Researcher: The target is a KTSC domain-containing protein.

Target sequence: MDRTPVSSSNLRSVGYDPESQTLEIAFNSGGVYQYYDVPESVYRGLMNAASHGKYHARHIKDRFRYAKVG

Starting minibinder: SKRERRLIRRLKKILRRAKRVLRLMKKGASLKVLKRIMKRLMKAHQKTAKKVKGHKKADRLDWRLIKVVSYLEDEGEDEEEYKEIIEEEDD

This is the structural model for those sequences.
């Protein structure tokens, strides 16, 4: 999945596939995770947030099924 | 393997140090200093975790570090979340 770099202490890059509703996040600690059944509005909220890391912690981290893919 | 076990021990040590950063935050230490320390721990983790890719215990330690970093970045105040992060057992 293609990812866009972001400026964040925790997140390195973010990608989203609206057809599968899959959000993919590469973390600065090195792991890559996919989150499933993520509405596009959540992805847009993440990308528009003043702090990507705070948005992830509050709205994504414990809210969706996930798998480490890399 | 002995190499994998050594690398896992190193990941556990990094996580332990990251938890200490959260304890210092609760005691009022400078967030700027703590975030700088955490950045160095994240780099050390990435370097070590590359060498043990796919190991189930390493994946669990990776997610645990992400939770610690997220709590620091959110400047967390939820005491139950803090306790869960700090008290999760290392084995």
């Amino acid at each position: 999945m293609d990812r866009t770099p972001v400026s964040s202490s925790n997140l390195r890059s973010v990608g989203y596939d609206p057809e599968s509703q899959t959000l993919e996040i590469a973390f600065n600690s090195g792991g890559v995770y996919q989150y499933y059944d993520v509405p596009e509005s959540v992805y847009r909220g993440l990308m528009n947030a003043a702090s990507h890391g705070k948005y992830h912690a509050r709205h994504i981290k414990d809210r969706f099924r996930y798998a480490k893919v890399g | 393997s002995k190499r994998e076990r050594r690398l896992i021990r190193r990941l556990k040590k990094i996580l332990r140090r990251a938890k200490r950063v959260l304890r210092l935050m609760k005691k009022g230490a400078s967030l700027k200093v703590l975030k700088r320390i955490m950045k160095r721990l994240m780099k050390a983790h990435q370097k070590t975790a590359k060498k043990v890719k796919g190991h189930k215990k390493a994946d669990r330690l990776d997610w645990r570090l992400i939770k610690v970093v997220s709590y620091l970045e959110d400047e967390g105040e939820d005491e139950e979340e803090y306790k869960e992060i700090i008290e999760e057992e290392d084995d």

Modeller: Every structure and outcome here is a computed prediction of the interface, untested by experiment.

Researcher: What happens with V69L and E75L together?

Modeller: That mutant scores far below the starting design, which stays the baseline. In the baseline, V69 on binder helix 3 rests against target N10, while E75, in a loop, only grazes target K54. The mutant has no reliable placement on the target. Leucine may crowd N10, or losing a negative charge near the lysine may matter, but the two effects can't be separated.

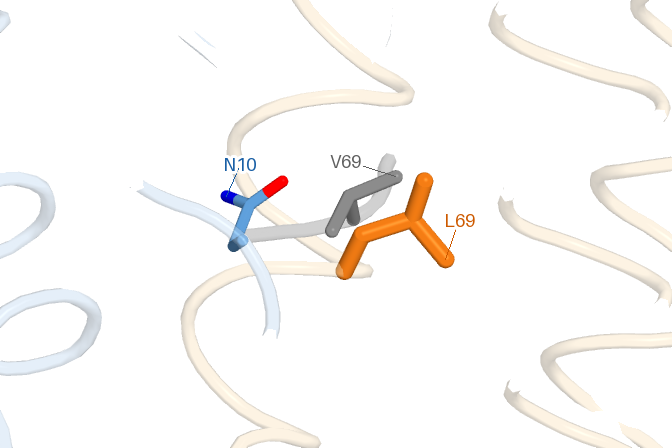
V69L beside target N10, with the old side chain gray, the new one orange and target residues blue. Only one of the repeated predictions is pictured each time, with dashes for its possible hydrogen bonds; the discussion ignores those that don't recur across predictions.

Researcher: How about E73N?

Modeller: The modelled interaction gets much weaker. E73, on helix 3, hydrogen bonds to target S9 and lies against G53, and with asparagine the binder has no dependable position. Asparagine is shorter and neutral, so the site probably needs glutamate's reach, its charge or both.

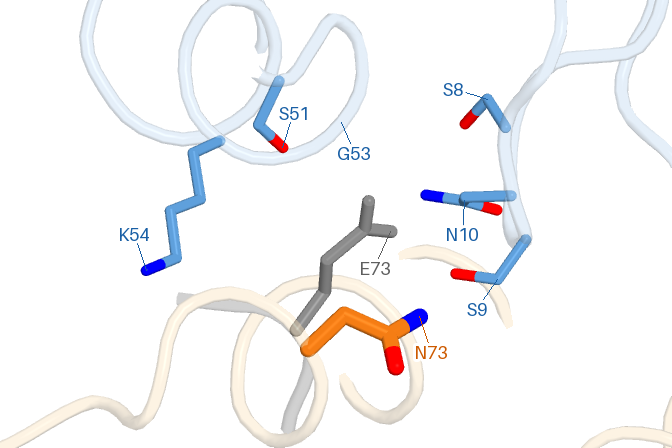
E73N laid onto the earlier pose, near target S8, S9, N10 and G53.

Researcher: And W63V?

Modeller: It falls far below the baseline. W63, also on helix 3, nestles among target Y33, Y35, K61 and Y66, and hydrogen bonds to that last tyrosine. With valine, the complex becomes uncertain. A small branched side chain presumably can't cover this largely aromatic patch, and it has no hydrogen bond donor.

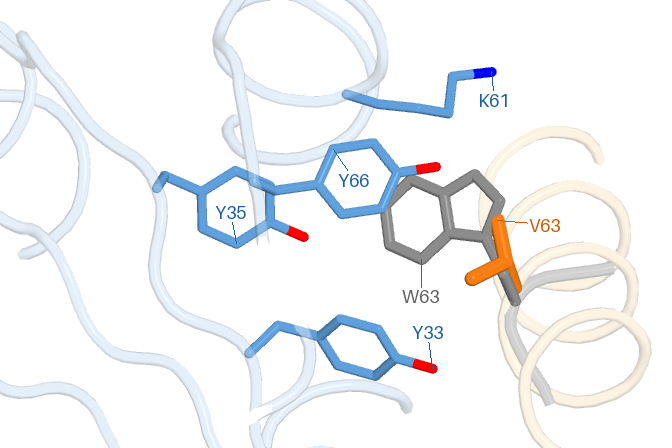
W63V among target Y33, Y35, K61 and Y66.

Researcher: What do K39E and D62E do as a pair?

Modeller: They make the modelled interaction much stronger, and this mutant becomes the baseline. On helix 2, K39 has no lasting contact, whereas E39 touches target S9 and hydrogen bonds to it. On helix 3, D62 only hydrogen bonds to target Y33. E62 keeps that bond, adds others to S29 and the G31 backbone, leans on S29 and Y33, and forms a salt bridge with K68. Its extra methylene plausibly brings those partners within reach.

Elsewhere, the binder's M42 and I66 gain contacts with target N10, and V69 with S9, while W63 loses target Y35 and E73 rearranges its bonding around S9. Since the substitutions arrive together, neither can take the credit alone.

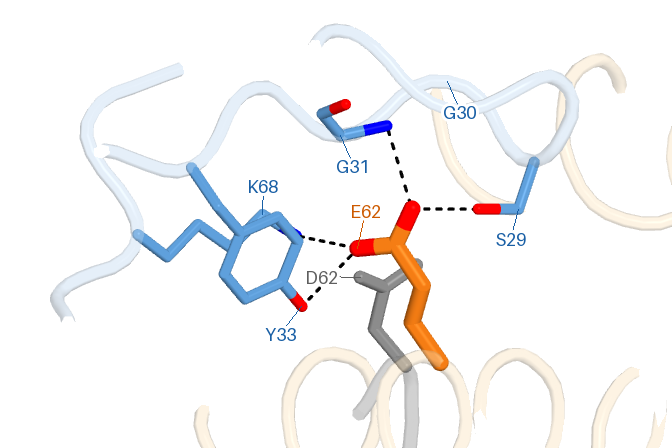
D62E with target S29, G30, G31, Y33 and K68.

Researcher: On that baseline, what about K35S with W63L?

Modeller: This mutant scores well below it. K35, on helix 2, only brushes target S9, and serine makes no stable contact. L63 still meets target Y33, K61 and Y66 and adds F27, but can't hydrogen bond to Y66. The binder shifts, and its E39 and M42 lose S9 and N10 respectively. Taken with the valine result, this suggests position 63 needs more than hydrophobicity, though K35S may contribute.

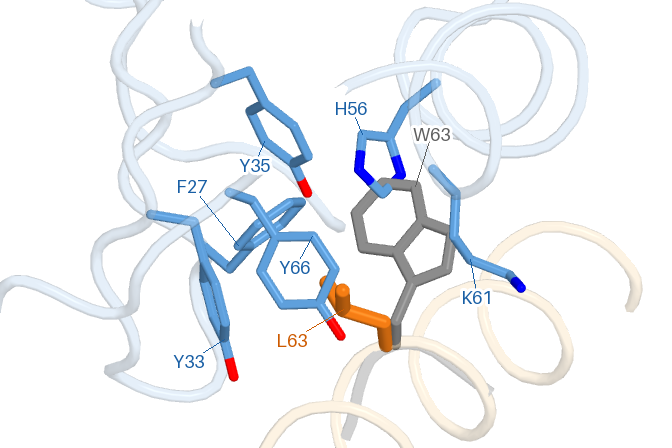
W63L near target F27, Y33, K61 and Y66, with the old binder laid onto the new pose.

Researcher: How does M42K plus D74E fare?

Modeller: Far below the baseline, with no trustworthy binding arrangement. M42, on helix 2, lies across target N10, N28 and S29. D74, on helix 3, touches target A57 and R58 and pairs with the arginine's charge. Lysine may put a charge where a neutral chain fits better, and the longer glutamate may misalign the salt bridge. Either could be responsible.

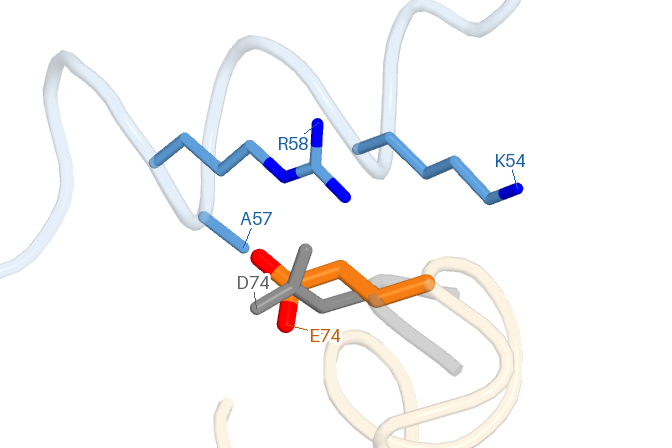
D74E beside target K54, A57 and R58.

Researcher: What about E73S?

Modeller: The modelled interaction weakens sharply. In this baseline, E73 hydrogen bonds to target S8 and the S9 backbone, and sits against S9 and G53. Serine manages only a bond to S9, and the binder's E39 and M42 again lose their hold on S9 and N10. As with asparagine, a short neutral group seems unable to anchor this target loop.

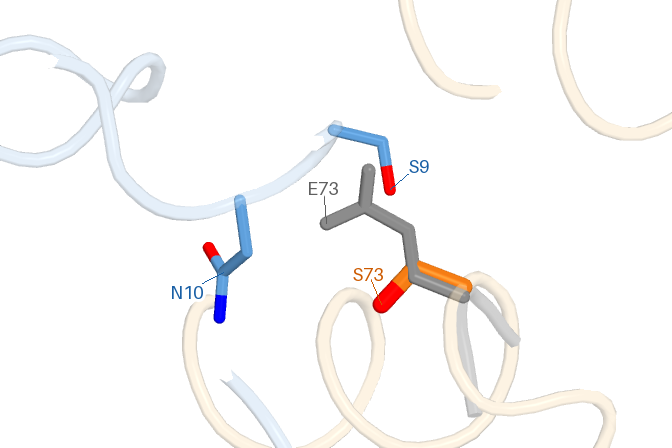
E73S near target S9 and N10, with the old binder laid onto the new pose.

Researcher: What does E81I do?

Modeller: It scores far below the baseline. E81, on helix 4, forms a salt bridge with target K61, while isoleucine finds no consistent partner. Binder W63 and K67 pick up contacts, but E39 lets go of target S9, and M42 of N10. The likely cost is that a hydrocarbon side chain offers the lysine's amino group nothing to bond with.

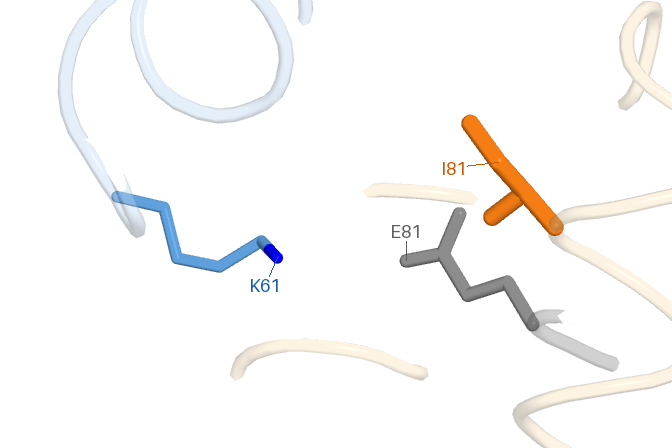
E81I beside target K61.

Researcher: And E81Q?

Modeller: That scores above the baseline and replaces it. Glutamine trades the salt bridge for a hydrogen bond to the same target K61. Binder E73 also gains a bond to the target's N10 backbone, and E75 settles against K54. In the starting design, E81 lies near the target's own negative D62, so a neutral amide may ease that repulsion while still engaging the lysine, which isoleucine can't do.

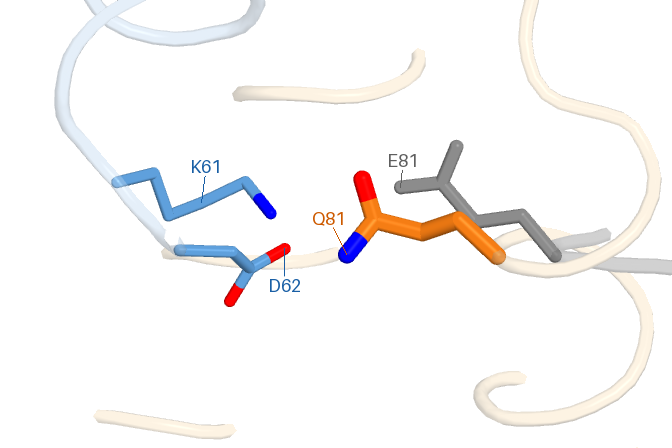
E81Q with target K61 and D62.

Researcher: With Q81 carried forward, what happens with E39S and E62V?

Modeller: The modelled interaction becomes far weaker, and the binder's placement is unreliable. Serine is probably too short to reproduce E39's bond to target S9. Valine can make none of E62's polar links to target S29, G31, Y33 and K68. How the loss divides between them is unresolved.

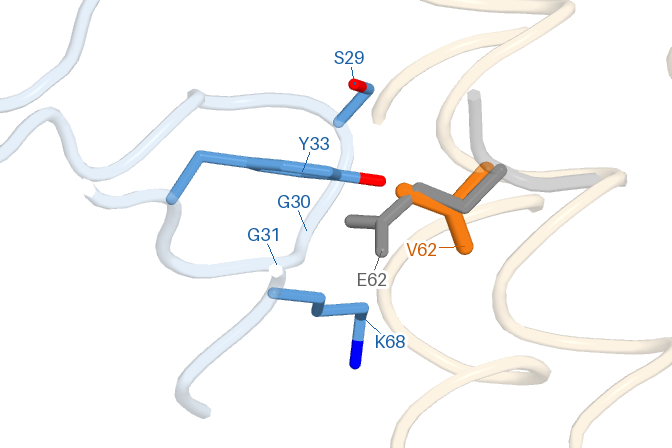
E62V near target S29, G31, Y33 and K68.

Researcher: What if E39S is paired with E73H?

Modeller: That mutant lands far below the baseline, without a credible pose. Both glutamates grip the same target loop: E39 at S9, and E73 at S8 and the backbone of S9 and N10. A carboxylate is good at accepting bonds from hydroxyls and backbone amides, and histidine's ring may not match that geometry. Its effect is mixed with that of E39S, however.

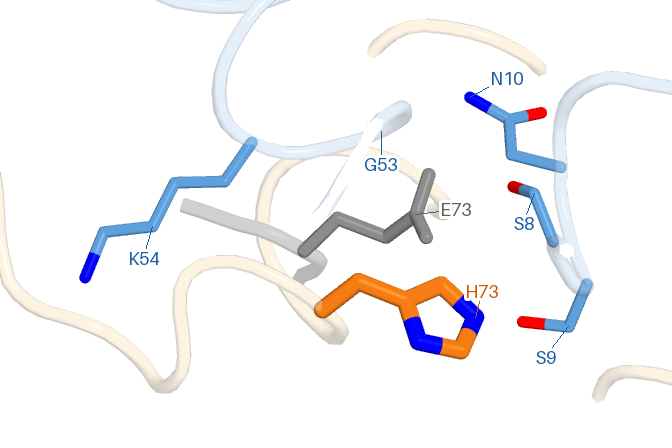
E73H near target S8, S9, N10 and G53.

Researcher: How about S70Y with E73N?

Modeller: It scores far below the baseline too, and no convincing complex emerges. S70, on helix 3, is a small residue resting against target K61, where a tyrosine ring might be crowded. But E73N alone is enough to unsettle the starting design, so this says little about tyrosine itself.

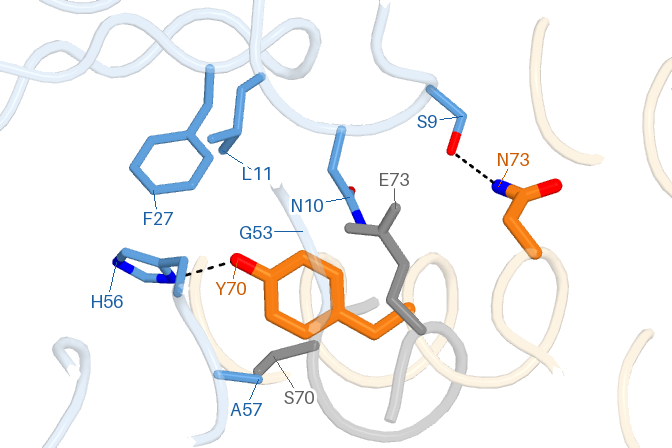
S70Y and E73N near target S9, N10, F27, G53 and H56.

Researcher: What does E62N do by itself?

Modeller: It weakens the modelled interaction greatly. Asparagine keeps a hydrogen bond to target S29 and finds the G30 backbone, but gives up Y33, G31 and the K68 salt bridge. Binder E39 also loses target S9, and Q46 loses its backbone bond to S29. Considering aspartate and valine as well, I infer that this site favors length and negative charge together.

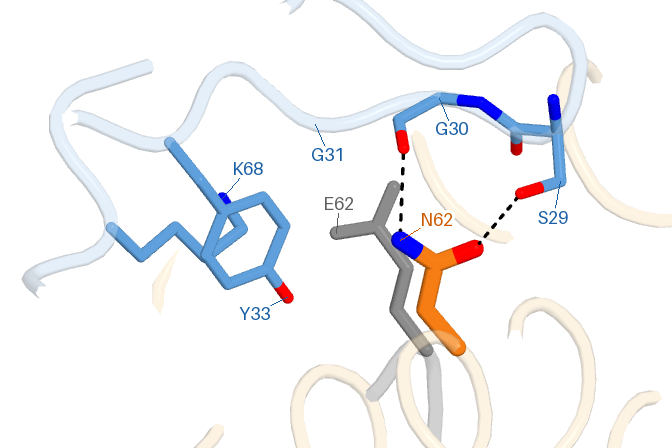
E62N with target S29, G30, G31, Y33 and K68.

Researcher: And I66E in the binder?

Modeller: The mutant drops far below the baseline. I66, on helix 3, presses against target F27 and Y33, while its backbone hydrogen bonds to N10. With glutamate, the binder has no well-defined position. Burying a charge against those rings would mean stripping away its water with little in return, which likely explains the loss.

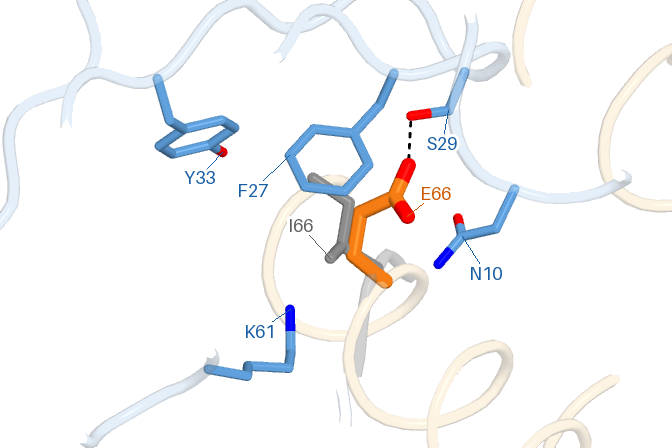
I66E near target N10, F27, S29, Y33 and K61.

Researcher: What about D74M?

Modeller: This one scores below the baseline. Methionine touches target K54, A57 and R58, but can't form aspartate's salt bridge to R58. The binder's bonds from E39 to target S9 and from Q81 to K61 also disappear. Broader contact apparently doesn't replace the charge pair, although the mutant containing D74E leaves open whether charge alone is enough.

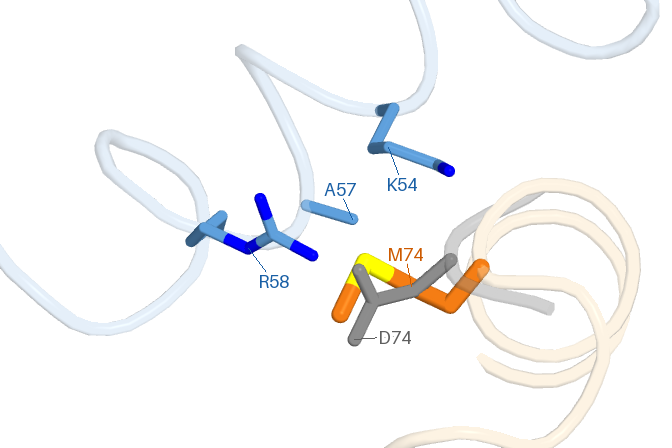
D74M beside target K54, A57 and R58.

Researcher: How does Q46N compare?

Modeller: It scores about level, so the baseline keeps Q46. At this helix 2 position, both residues lie against target S29 and G30 and make a backbone-to-backbone hydrogen bond with S29. That bond doesn't use the side chain, which may be why shortening it matters so little.

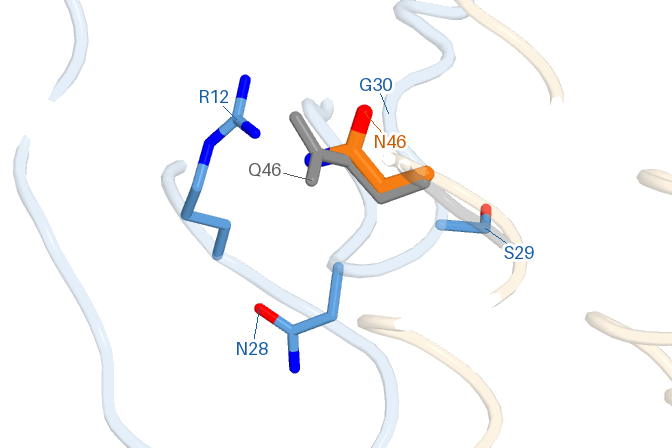
Q46N near target N28, S29 and G30.

Researcher: What happens with E39L and V69Q?

Modeller: The modelled interaction gets much weaker, with no reliable pose. Leucine can't make E39's hydrogen bond to target S9, and glutamine puts a longer, polar chain where V69 fits against S9 and N10. Both may disturb that loop. Neither position is ever changed alone, so their separate roles remain uncertain.

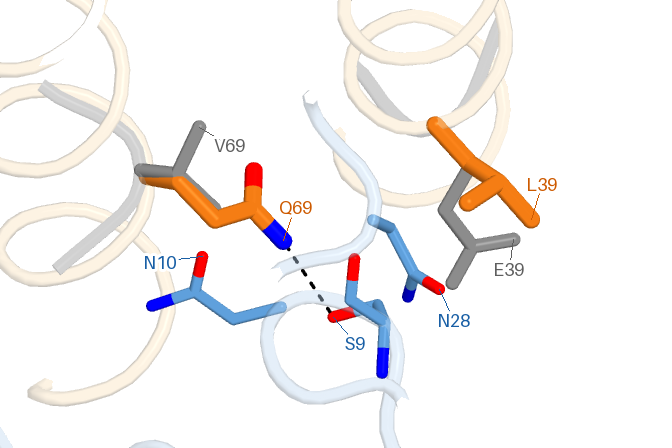
V69Q and E39L near target S9, N10 and N28.

Researcher: Which design is best overall?

Modeller: The one carrying K39E, D62E and E81Q. It scores far above the starting design, and its interface is predicted with confidence.

Final sequence: SKRERRLIRRLKKILRRAKRVLRLMKKGASLKVLKRIMERLMKAHQKTAKKVKGHKKADRLEWRLIKVVSYLEDEGEDEEQYKEIIEEEDD

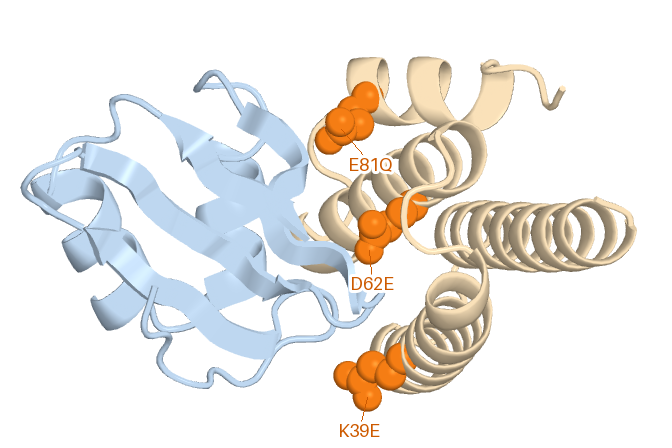
The final complex, with the target pale blue, the binder pale orange and side chains that differ from the start as orange spheres.

Researcher: So what does this target want from a binder?

Modeller: The predictions favor a hydrophobic center on helix 3, ringed by well-placed polar groups. Binder I66 covers target F27 and Y33, while W63 offers a broad ring and a hydrogen bond to target Y66. Around them, glutamate suits position 62, reaching target S29, G31, Y33 and K68, and position 73, holding the loop from S8 to N10. Aspartate at 74 pairs with target R58, and neutral glutamine is preferred at 81, facing K61.

With less certainty, since they change only in pairs, the predictions favor binder E39 beside target S9, neutral M42, and compact V69 and S70. Position 46 accepts either glutamine or asparagine. They argue against shorter, neutral residues at 62 or 73, smaller aliphatic ones at 63, a negative charge at 66, and hydrophobic replacements for the polar partners of target K61 and R58.